# Reading a lysine-rich face: a nanobody against a ubiquitin-like domain

How do you grip a protein surface that is both charged and greasy? The target is a ubiquitin-like domain-containing protein from Diaporthales, an order of fungi. The face in question mixes lysines, which call for negative partners, with hydrophobic and aromatic side chains, which call for greasy ones. A binder has to satisfy both at once. Structures and binding outcomes alike come from a model that predicts the complex and judges its interface; none of them has been measured.

Target: MSPYRQEDRPPTGQQRPEAPARPEQLTVKVTDNNNNETLFKVKRSTKLGKLMVYFCERQGKVLDSVRFLLDGKRVQPTDTPDTLEMEDGDTLEVHQEQQGGSG

Starting binder, a nanobody: QVQLQESGGGLVQAGGSLRLSCAASGGDTDFLIMAWFRQAPGKAREFAAGIRRDDGRTDYEDSVKGRFTISRDNAKNTMYLQMNSLKPEDTAVYYCAANDLSPSGLRFREELFDYWGKGTQVTVSS

Here is the predicted structure of the unmutated complex.
């Protein structure tokens, strides 16, 4: 019974327990289908496009020939760990882009 | 807007020393990696020294190892390059660079750096 509040907000004062510190920087693991794996330290505000470019260049891939997935969802170059709500140790999976997708 | 400003360059005799500074300002300046690149007249810009924020690891181009020391003061958002035993071959424009991405392992590649200073001239005379 919550007669006085409808939402999950602190009931009184600002006595919020110190939430687990969301790390300002985190490790992102990038893997492909060949067991290639690179770890990146990034800030939560860092656009992931830089990571995508670096991984592709190191692997000899053209950036537009692959897609990066977080939990099966496509990551855009303008996304950040903050906009994707990533946690430390999250994995981006690299897959070949399907060229038959027109239509 | 993030800005990087180099200082400390100048004319110095061979065998001498200089200390370069790179001050970061104007936005989120908490970079994960910082580096010095240098460009001698008529040559491509090349990596000289780099430093990682999280563990303080450094790396150096072979020709400067033992003579140059990179360091960083995170509280002041300032990176330093102590250059000792300078040689005429060290004459170059020195650029500060920074980035919010730190890949595991390897080299500080120019293409990784989004933030650059305007450069400071170092001239080493015989």
């Amino acid at each position: 019974m919550s007669p006085y509040r409808q939402e999950d907000r602190p009931p009184t004062g600002q006595q919020r327990p110190e939430a687990p510190a969301r790390p300002e920087q985190l490790t992102v693991k990038v893997t492909d289908n060949n067991n290639n794996e690179t770890l990146f330290k990034v800030k939560r505000s860092t656009k992931l496009g830089k990571l995508m470019v670096y991984f592709c260049e190191r692997q000899g891939k053209v950036l537009d020939s692959v897609r990066f997935l977080l939990d099966g969802k496509r990551v855009q170059p303008t996304d950040t760990p903050d906009t994707l709500e990533m946690e430390d140790g999250d994995t981006l999976e690299v897959h070949q882009e399907q060229q038959g997708g027109s239509g | 807007q993030v800005q990087l400003q180099e200082s400390g360059g100048g004319l110095v005799q061979a065998g001498g020393s200089l200390r370069l500074s790179c001050a970061a300002s104007g936005g989120d300046t908490d970079f994960l990696i910082m580096a010095w690149f240098r460009q001698a007249p008529g040559k491509a810009r090349e990596f000289a020294a780099g430093i990682r924020r999280d563990d303080g690891r450094t790396d150096y181009e072979d020709s400067v190892k033992g003579r140059f020391t990179i360091s960083r003061d995170n509280a002041k958002n300032t990176m330093y390059l102590q250059m000792n035993s300078l040689k005429p071959e060290d004459t170059a424009v020195y650029y500060c660079a920074a980035n919010d991405l730190s890949p595991s392992g390897l080299r500080f590649r120019e293409e990784l750096f989004d933030y650059w200073g305007k450069g400071t001239q170092v001239t080493v005379s015989s």

Residues are numbered sequentially along each chain, not by an antibody scheme. On the target, K41, K43 and K50 supply positive charge, F40, L51 and Y54 supply greasy or aromatic surface, and E57 sits beside R58. The starting binder meets them mostly with its long CDR3, helped by CDR1 and CDR2. In each round below, substitutions are made in the parent sequence, the best design so far.

## 1. L101N with L106T

Both leucines sit in the binder's CDR3. L101 packs against target residues F40, K50 and L51, while L106 has no steady contact with the target. Would you be able to tell me whether L101N plus L106T damages the interface between this binder and the target?

Yes, binding is predicted to suffer badly, and the parent sequence stays as it was. The model finds no placement it trusts for the changed binder, so no new contacts can be read. A likely reason is that asparagine is polar and a poor match for the greasy patch that L101 covers. The pair was tested together, so this is not proof against L101N alone.

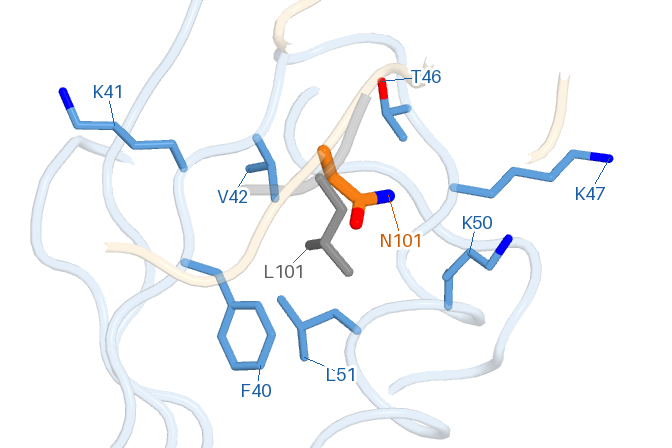
L101N in close-up, with the old side chain in gray, the new one in orange and target residues F40, K41, V42, T46, K47, K50 and L51 in blue. Throughout, dashed lines are the polar contacts of just the one model drawn; only those that persist from model to model count as bonds in the text.

## 2. D100S with S102G

D100, in CDR3, packs against target K43 and makes a backbone hydrogen bond to T46. Its neighbor S102 pairs backbone to backbone with target K41. Can D100S together with S102G be regarded as beneficial for engagement of the target?

No, the pair is predicted to be strongly detrimental, and neither substitution is kept. Again the model offers no trustworthy pose. Serine has no charge, so the loss of an acid beside the target's lysines may contribute, but the share owed to glycine cannot be separated here.

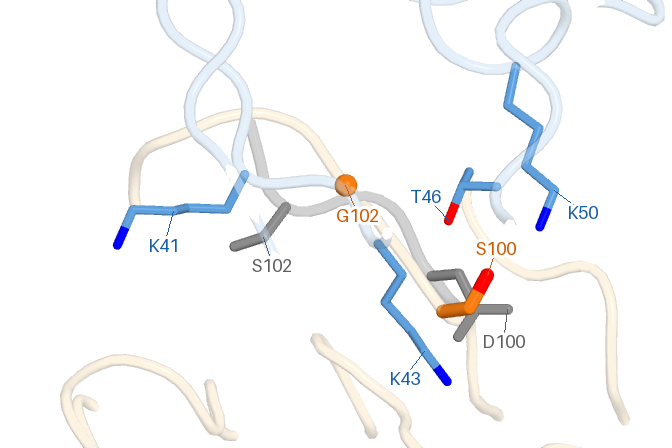
D100S and S102G laid onto the earlier design's pose, with target residues K41, K43, T46 and K50.

## 3. L106T with E111S

L106T returns, now beside E111S, also in CDR3. Neither L106 nor E111 has a steady contact with the target. If both substitutions went into the binder, would the complex with the target be more or less stable?

More stable, by the model's prediction, and both changes are carried forward. T106 only grazes target Y54 and S111 touches nothing steadily. Elsewhere, the binder's D100 gains a salt bridge with target K50. That new charge pair may help, though the swapped residues themselves explain little.

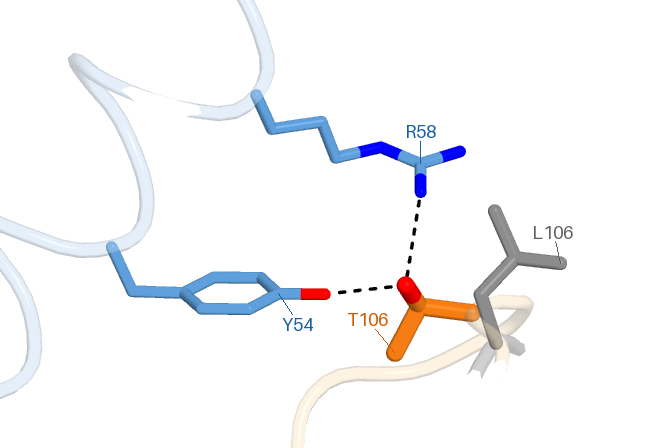
L106T in close-up, with target residues Y54 and R58.

## 4. S102Q

S102 holds target K41 through a backbone-to-backbone hydrogen bond. Glutamine is larger, and still polar. Explain how S102Q changes binding to the target.

It leaves predicted binding about as it is, and the parent sequence is retained. Q102 keeps the backbone bond and its longer side chain now packs against K41. In exchange, the binder's N99 loses its hydrogen bond to K50, and D100 loses both its bond to T46 and its salt bridge with K50. The gain and the losses may roughly cancel.

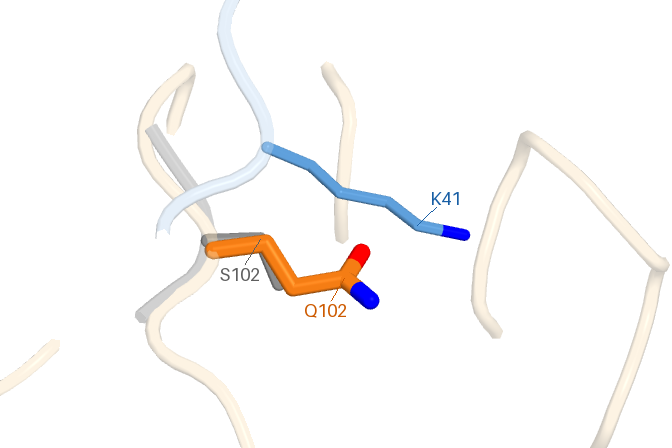
S102Q in close-up, with target residue K41.

## 5. D54S with T106I

D54, in CDR2, forms a salt bridge with target K41. T106, which came in during round 3, just grazes Y54. Tighter or looser binding after D54S and T106I?

Looser, the model predicts, so both are dropped. S54 makes only slight contact with target Q25 and K41, and I106 does little more with Y54 and R58. The likely cost is the lost charge pair, since serine cannot form a salt bridge with lysine, but T106I may share the blame.

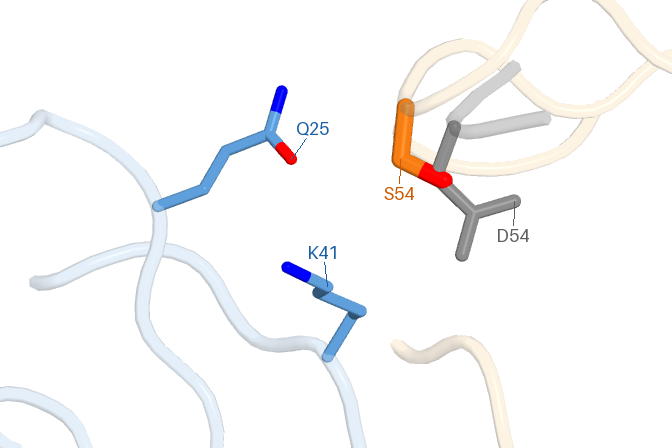
D54S in close-up, with target residues Q25 and K41.

## 6. D54F with P103L

D54 is tested again, this time as phenylalanine, so its salt bridge with target K41 is at stake once more. P103, in CDR3, packs against target F40 and Y54. If you tried D54F and P103L in the binder, what outcome for binding would you anticipate?

A steep decline, according to the prediction, and the parent sequence is unchanged. The model reaches no dependable pose, so the new contacts are unknown. Phenylalanine, like serine, has no charge to offer K41, which plausibly hurts. What P103L adds cannot be told apart.

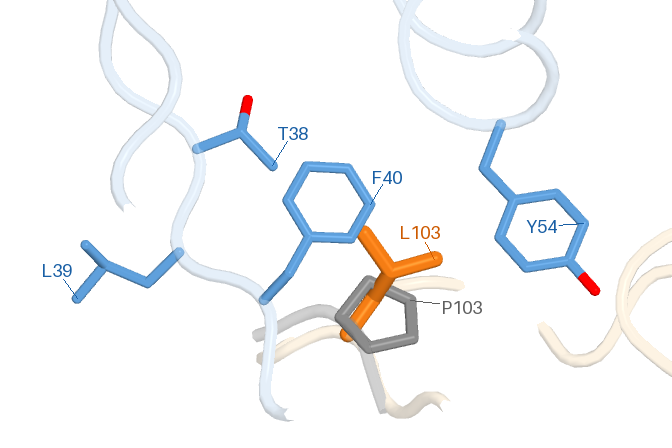
P103L in close-up, with target residues T38, L39, F40 and Y54.

## 7. D100S

Here D100S is tested by itself. In the current parent sequence, D100 has a backbone hydrogen bond to target T46 and a salt bridge with K50. Would you be able to tell me whether D100S damages the interface between this binder and the target?

Yes, binding is predicted to weaken, and D100 stays. S100 keeps the backbone bond to T46 and packs against K43, but the salt bridge is gone. N99 also loses its hydrogen bond to K50, while S111 gains a backbone one to the same lysine. With nothing else changed, the decline belongs to D100S, most likely because serine lacks the negative charge.

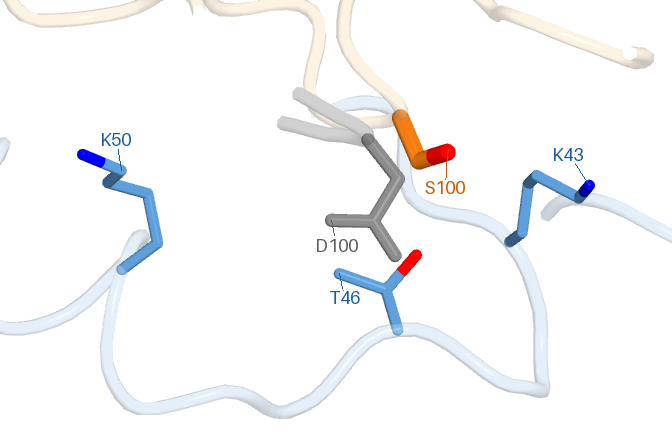
D100S in close-up, with target residues K43, T46 and K50.

## 8. E110P

E110 lies late in CDR3 and has no steady contact with the target. Can E110P be regarded as beneficial for engagement of the target?

Yes, it is predicted to be beneficial, and P110 joins the parent sequence. The proline itself still touches nothing. Around it, the binder's R53 gains a hydrogen bond to target Q25, but it also sits near the like-charged K43, and D28 comes close to the like-charged E24. N99 and D100 lose their bonds to K50 and T46. The contacts do not explain this gain, although the credit is clear because E110P is the only change.

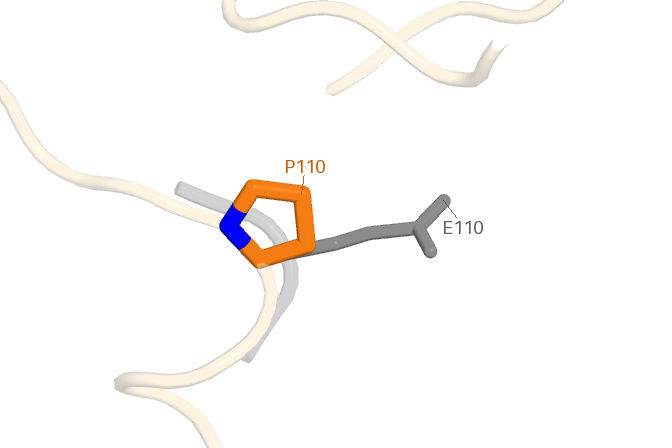
E110P in close-up, where no target residue is close enough to be drawn.

## 9. R57S with G105D

R57, in CDR2, and G105, in CDR3, both lack steady contact with the target. If R57S and G105D went into the binder, would the complex with the target be more or less stable?

More stable, as predicted, and both are carried forward. S57 remains without contact. D105 hydrogen-bonds to and packs against target Y54, and forms a salt bridge with R58. The binder's R107 also gains a backbone hydrogen bond to Y54 and packs against R58, despite their like charges. These added contacts may account for the improvement, but the pair leaves the credit undivided.

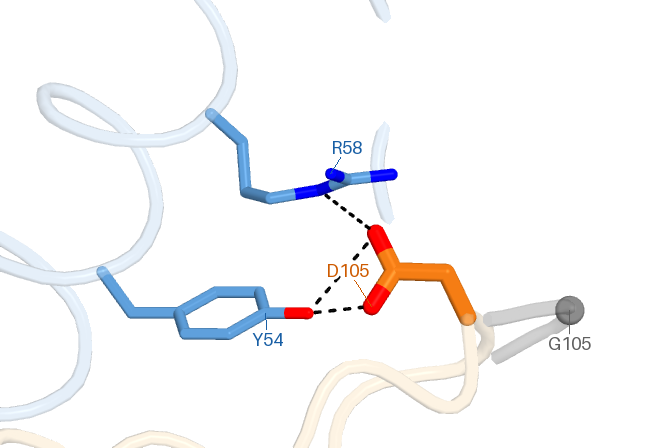
G105D in close-up, with target residues Y54 and R58.

## 10. F31Y with D100Q

F31, in CDR1, lightly touches target K43. D100 now engages K43 fully, with a salt bridge, a backbone-to-backbone hydrogen bond and packing that extends to T46. Explain how F31Y and D100Q change binding to the target.

They erode it severely, in the model's estimate, and the parent sequence stands. Q100 merely brushes K41, V42, K43 and T46, and Y31 has no steady contact. D105 does pack against R58. Glutamine is polar but neutral, so the lost charge pair with K43 is a likely cause, with F31Y as a possible accomplice.

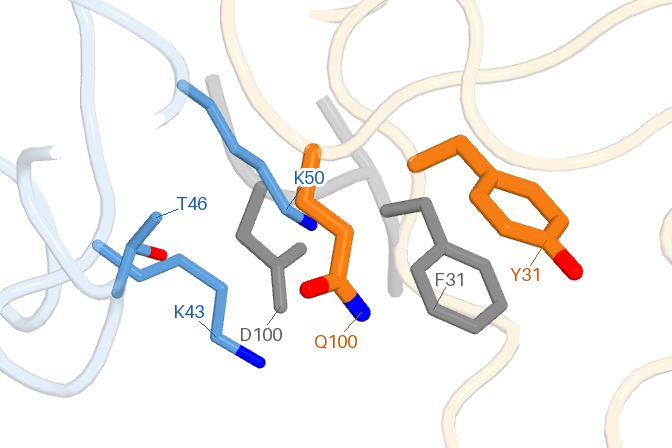
D100Q and F31Y in close-up, with target residues K43, T46 and K50.

## 11. F31M with F113Y

Two aromatic residues change: F31, with its light touch on target K43, and F113, in CDR3, with an equally light one on K50. Tighter or looser binding after F31M and F113Y?

Looser, on the model's reckoning, and neither is kept. M31 and Y113 both end up without steady contact. D100 moves its salt bridge from K43 to K50 and regains a backbone bond to T46, and N99 again bonds to K50. With contacts both won and lost, the picture does not clearly explain the decline.

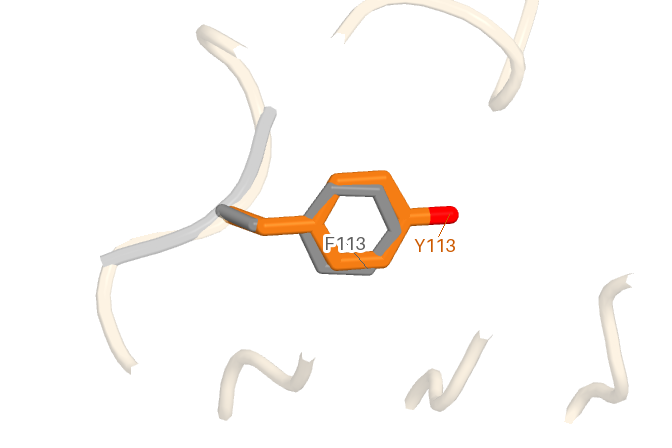
F113Y, with the old binder laid onto the new pose and no target residue close enough to be drawn.

## 12. D30N with F31M

F31M comes back, now next to D30N. D30, in CDR1, makes a backbone hydrogen bond to target K43, the same lysine F31 brushes. If you tried both in the binder, what outcome for binding would you anticipate?

A decline, the model predicts, so the parent sequence remains. N30 keeps the backbone bond and adds a hydrogen bond to target E24, and M31 still only skims K43. D100 trades its backbone pairing with K43 for a bond to T46, and S111 loses a hydrogen bond to E57. Asparagine is neutral, so one less negative charge near K43 may matter, but the pair hides which change is responsible.

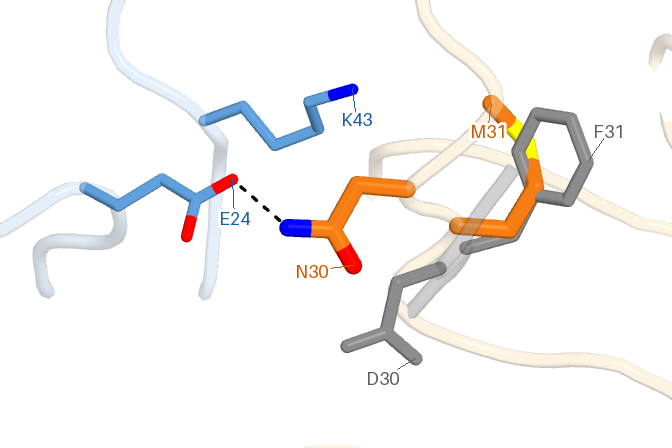
D30N and F31M in close-up, with target residues E24 and K43.

## 13. L32M with L112Q

L32, in CDR1, packs against target K41, V42 and K43. L112, in CDR3, packs against Y54. Would you be able to tell me whether L32M and L112Q damage the interface between this binder and the target?

Yes, binding is expected to suffer heavily, and both leucines stay. M32 still packs against K41 and V42, whereas Q112 only skims Y54 and R58. L101 shifts from V42 toward Y54, S104 loses its side-chain bond to the backbone of L39, and D100 swaps its backbone pairing with K43 for a salt bridge with K50. Polar glutamine is probably a poor stand-in for leucine against an aromatic ring, although L32M may contribute.

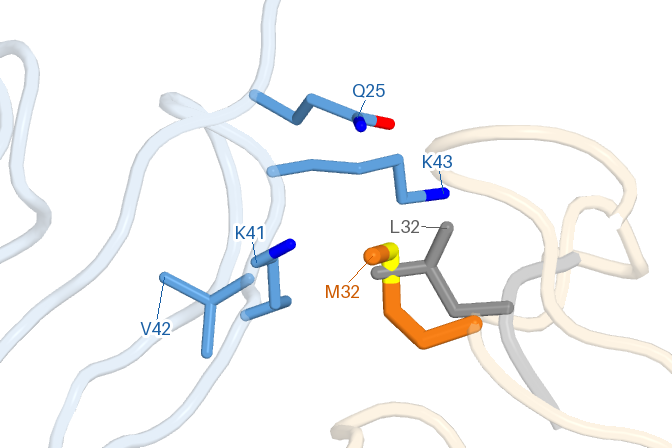
L32M in close-up, with target residues Q25, K41, V42 and K43.

## 14. S111W

S111, introduced in round 3, now hydrogen-bonds to target E57. Tryptophan is far larger and aromatic. Can S111W be regarded as beneficial for engagement of the target?

No, it is predicted to be inconsequential, and S111 is retained. W111 packs against V53, Y54 and E57 and makes a backbone hydrogen bond to K50, while D105 gains a backbone bond to Y54. Yet L112 no longer packs against Y54, and D100 loses its backbone pairing with K43. The large ring may simply replace contacts that were already there.

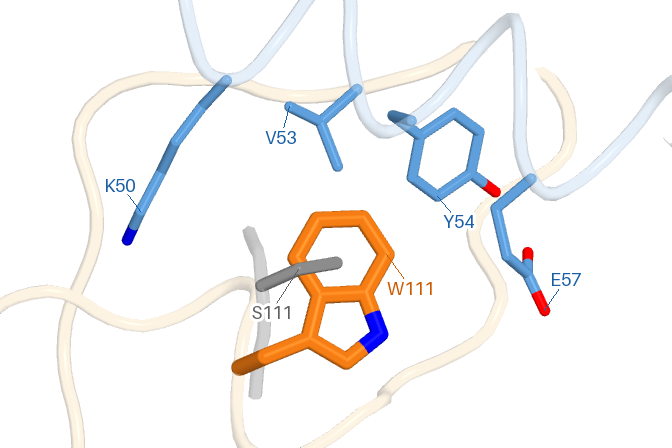
S111W in close-up, with target residues K50, V53, Y54 and E57.

## 15. D28Y with R109Q

D28, in CDR1, forms a salt bridge with target K43 but lies near the like-charged E24. R109, in CDR3, lies near the like-charged R58. If D28Y and R109Q went into the binder, would the complex with the target be more or less stable?

Less stable, by prediction, and the parent sequence holds. Y28 hydrogen-bonds to K43 and packs against it, and Q109 lightly touches E57 and R58. S111 gains a backbone bond to K50, but R107 no longer packs against R58. Tyrosine's contacts may not make up for the lost charge pair, even with two like-charge clashes relieved.

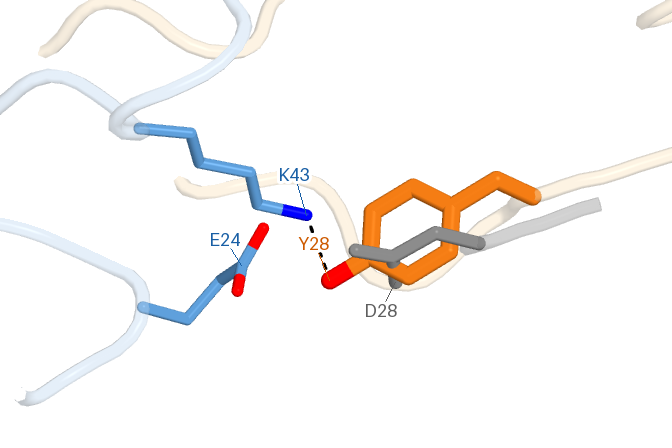
D28Y in close-up, with target residues E24 and K43.

## 16. S102N with D105N

S102 still pairs backbone to backbone with target K41. D105 hydrogen-bonds to and packs against Y54, and forms a salt bridge with R58. Explain how S102N and D105N change binding to the target.

They leave predicted binding much as it is, and neither is adopted. N102 keeps the backbone bond, but N105 has no steady contact. T106 gains a hydrogen bond to Y54, R109 packs against R58, and D100 bonds to T46 in place of its backbone pairing with K43. L101 and S104 lose packing on V42 and L39. The new contacts near Y54 and R58 may offset what D105 gave up.

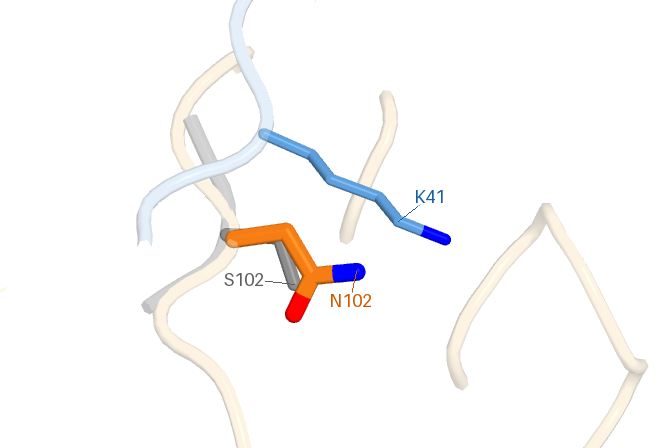
S102N in close-up, with target residue K41.

## 17. D105E with R107V

D105 has the same contacts as in the previous round. R107 makes a backbone hydrogen bond to target Y54 and packs against R58, despite the like charge. Tighter or looser binding after D105E and R107V?

Looser, the model predicts, and the parent sequence is kept. E105 retains the salt bridge with R58 but loses Y54, and V107 only grazes Y54 and R58. D100 also loses its backbone pairing with K43. Since the charge at 105 survives, the thinner contact around Y54 and R58 is a plausible reason, shared between two substitutions.

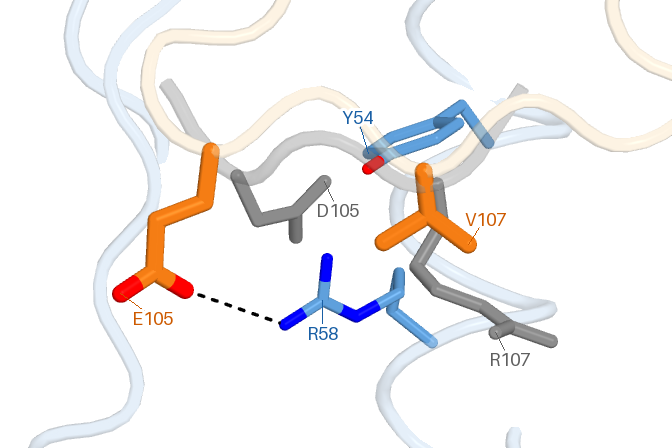
D105E and R107V in close-up, with target residues Y54 and R58.

## What does this target want from a binder?

The best design carries R57S, G105D, L106T, E110P and E111S, and is predicted to bind far better than the starting one.

Final binder: QVQLQESGGGLVQAGGSLRLSCAASGGDTDFLIMAWFRQAPGKAREFAAGIRRDDGSTDYEDSVKGRFTISRDNAKNTMYLQMNSLKPEDTAVYYCAANDLSPSDTRFRPSLFDYWGKGTQVTVSS

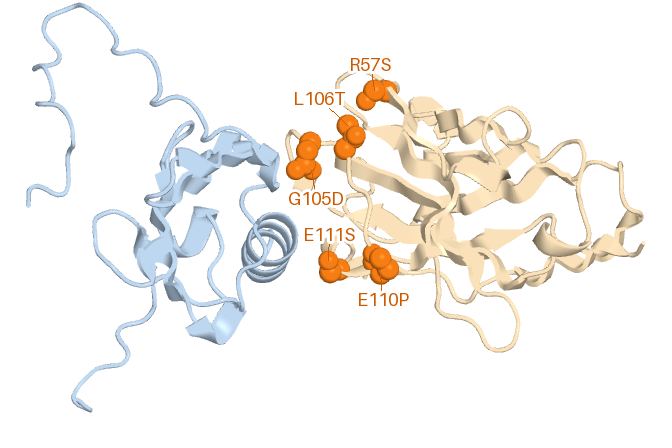
The whole final complex, with the target in pale blue, the binder in pale orange and the side chains that differ from the start as orange spheres.

The predictions favor acids facing the lysines. D100 has the firmest case: serine alone weakens predicted binding, and both pairs that remove this acid fare far worse. D54 and D28 look similar, though each was changed only alongside another residue.

They also favor greasy side chains at L101, L32 and L112, facing F40, V42, L51 and Y54. Polar replacements at 101 and 112 appear only in pairs that fare far worse. P103 seems best left alone, on equally shared evidence.

Position 102 works mainly through its backbone, and tolerates glutamine and apparently asparagine; glycine is doubtful. Around Y54 and R58, D105 came in with a gain, yet asparagine there, paired with S102N, costs little, so the acid is helpful at most, not proven essential. R107 is worth keeping until it is tested alone.

Finally, residues that touch nothing can still matter. E110P is predicted to help by itself, for reasons the contacts do not show. What the predictions advise against is trading acids near the lysines for neutral residues, or putting polar groups where leucines cover the greasy patch.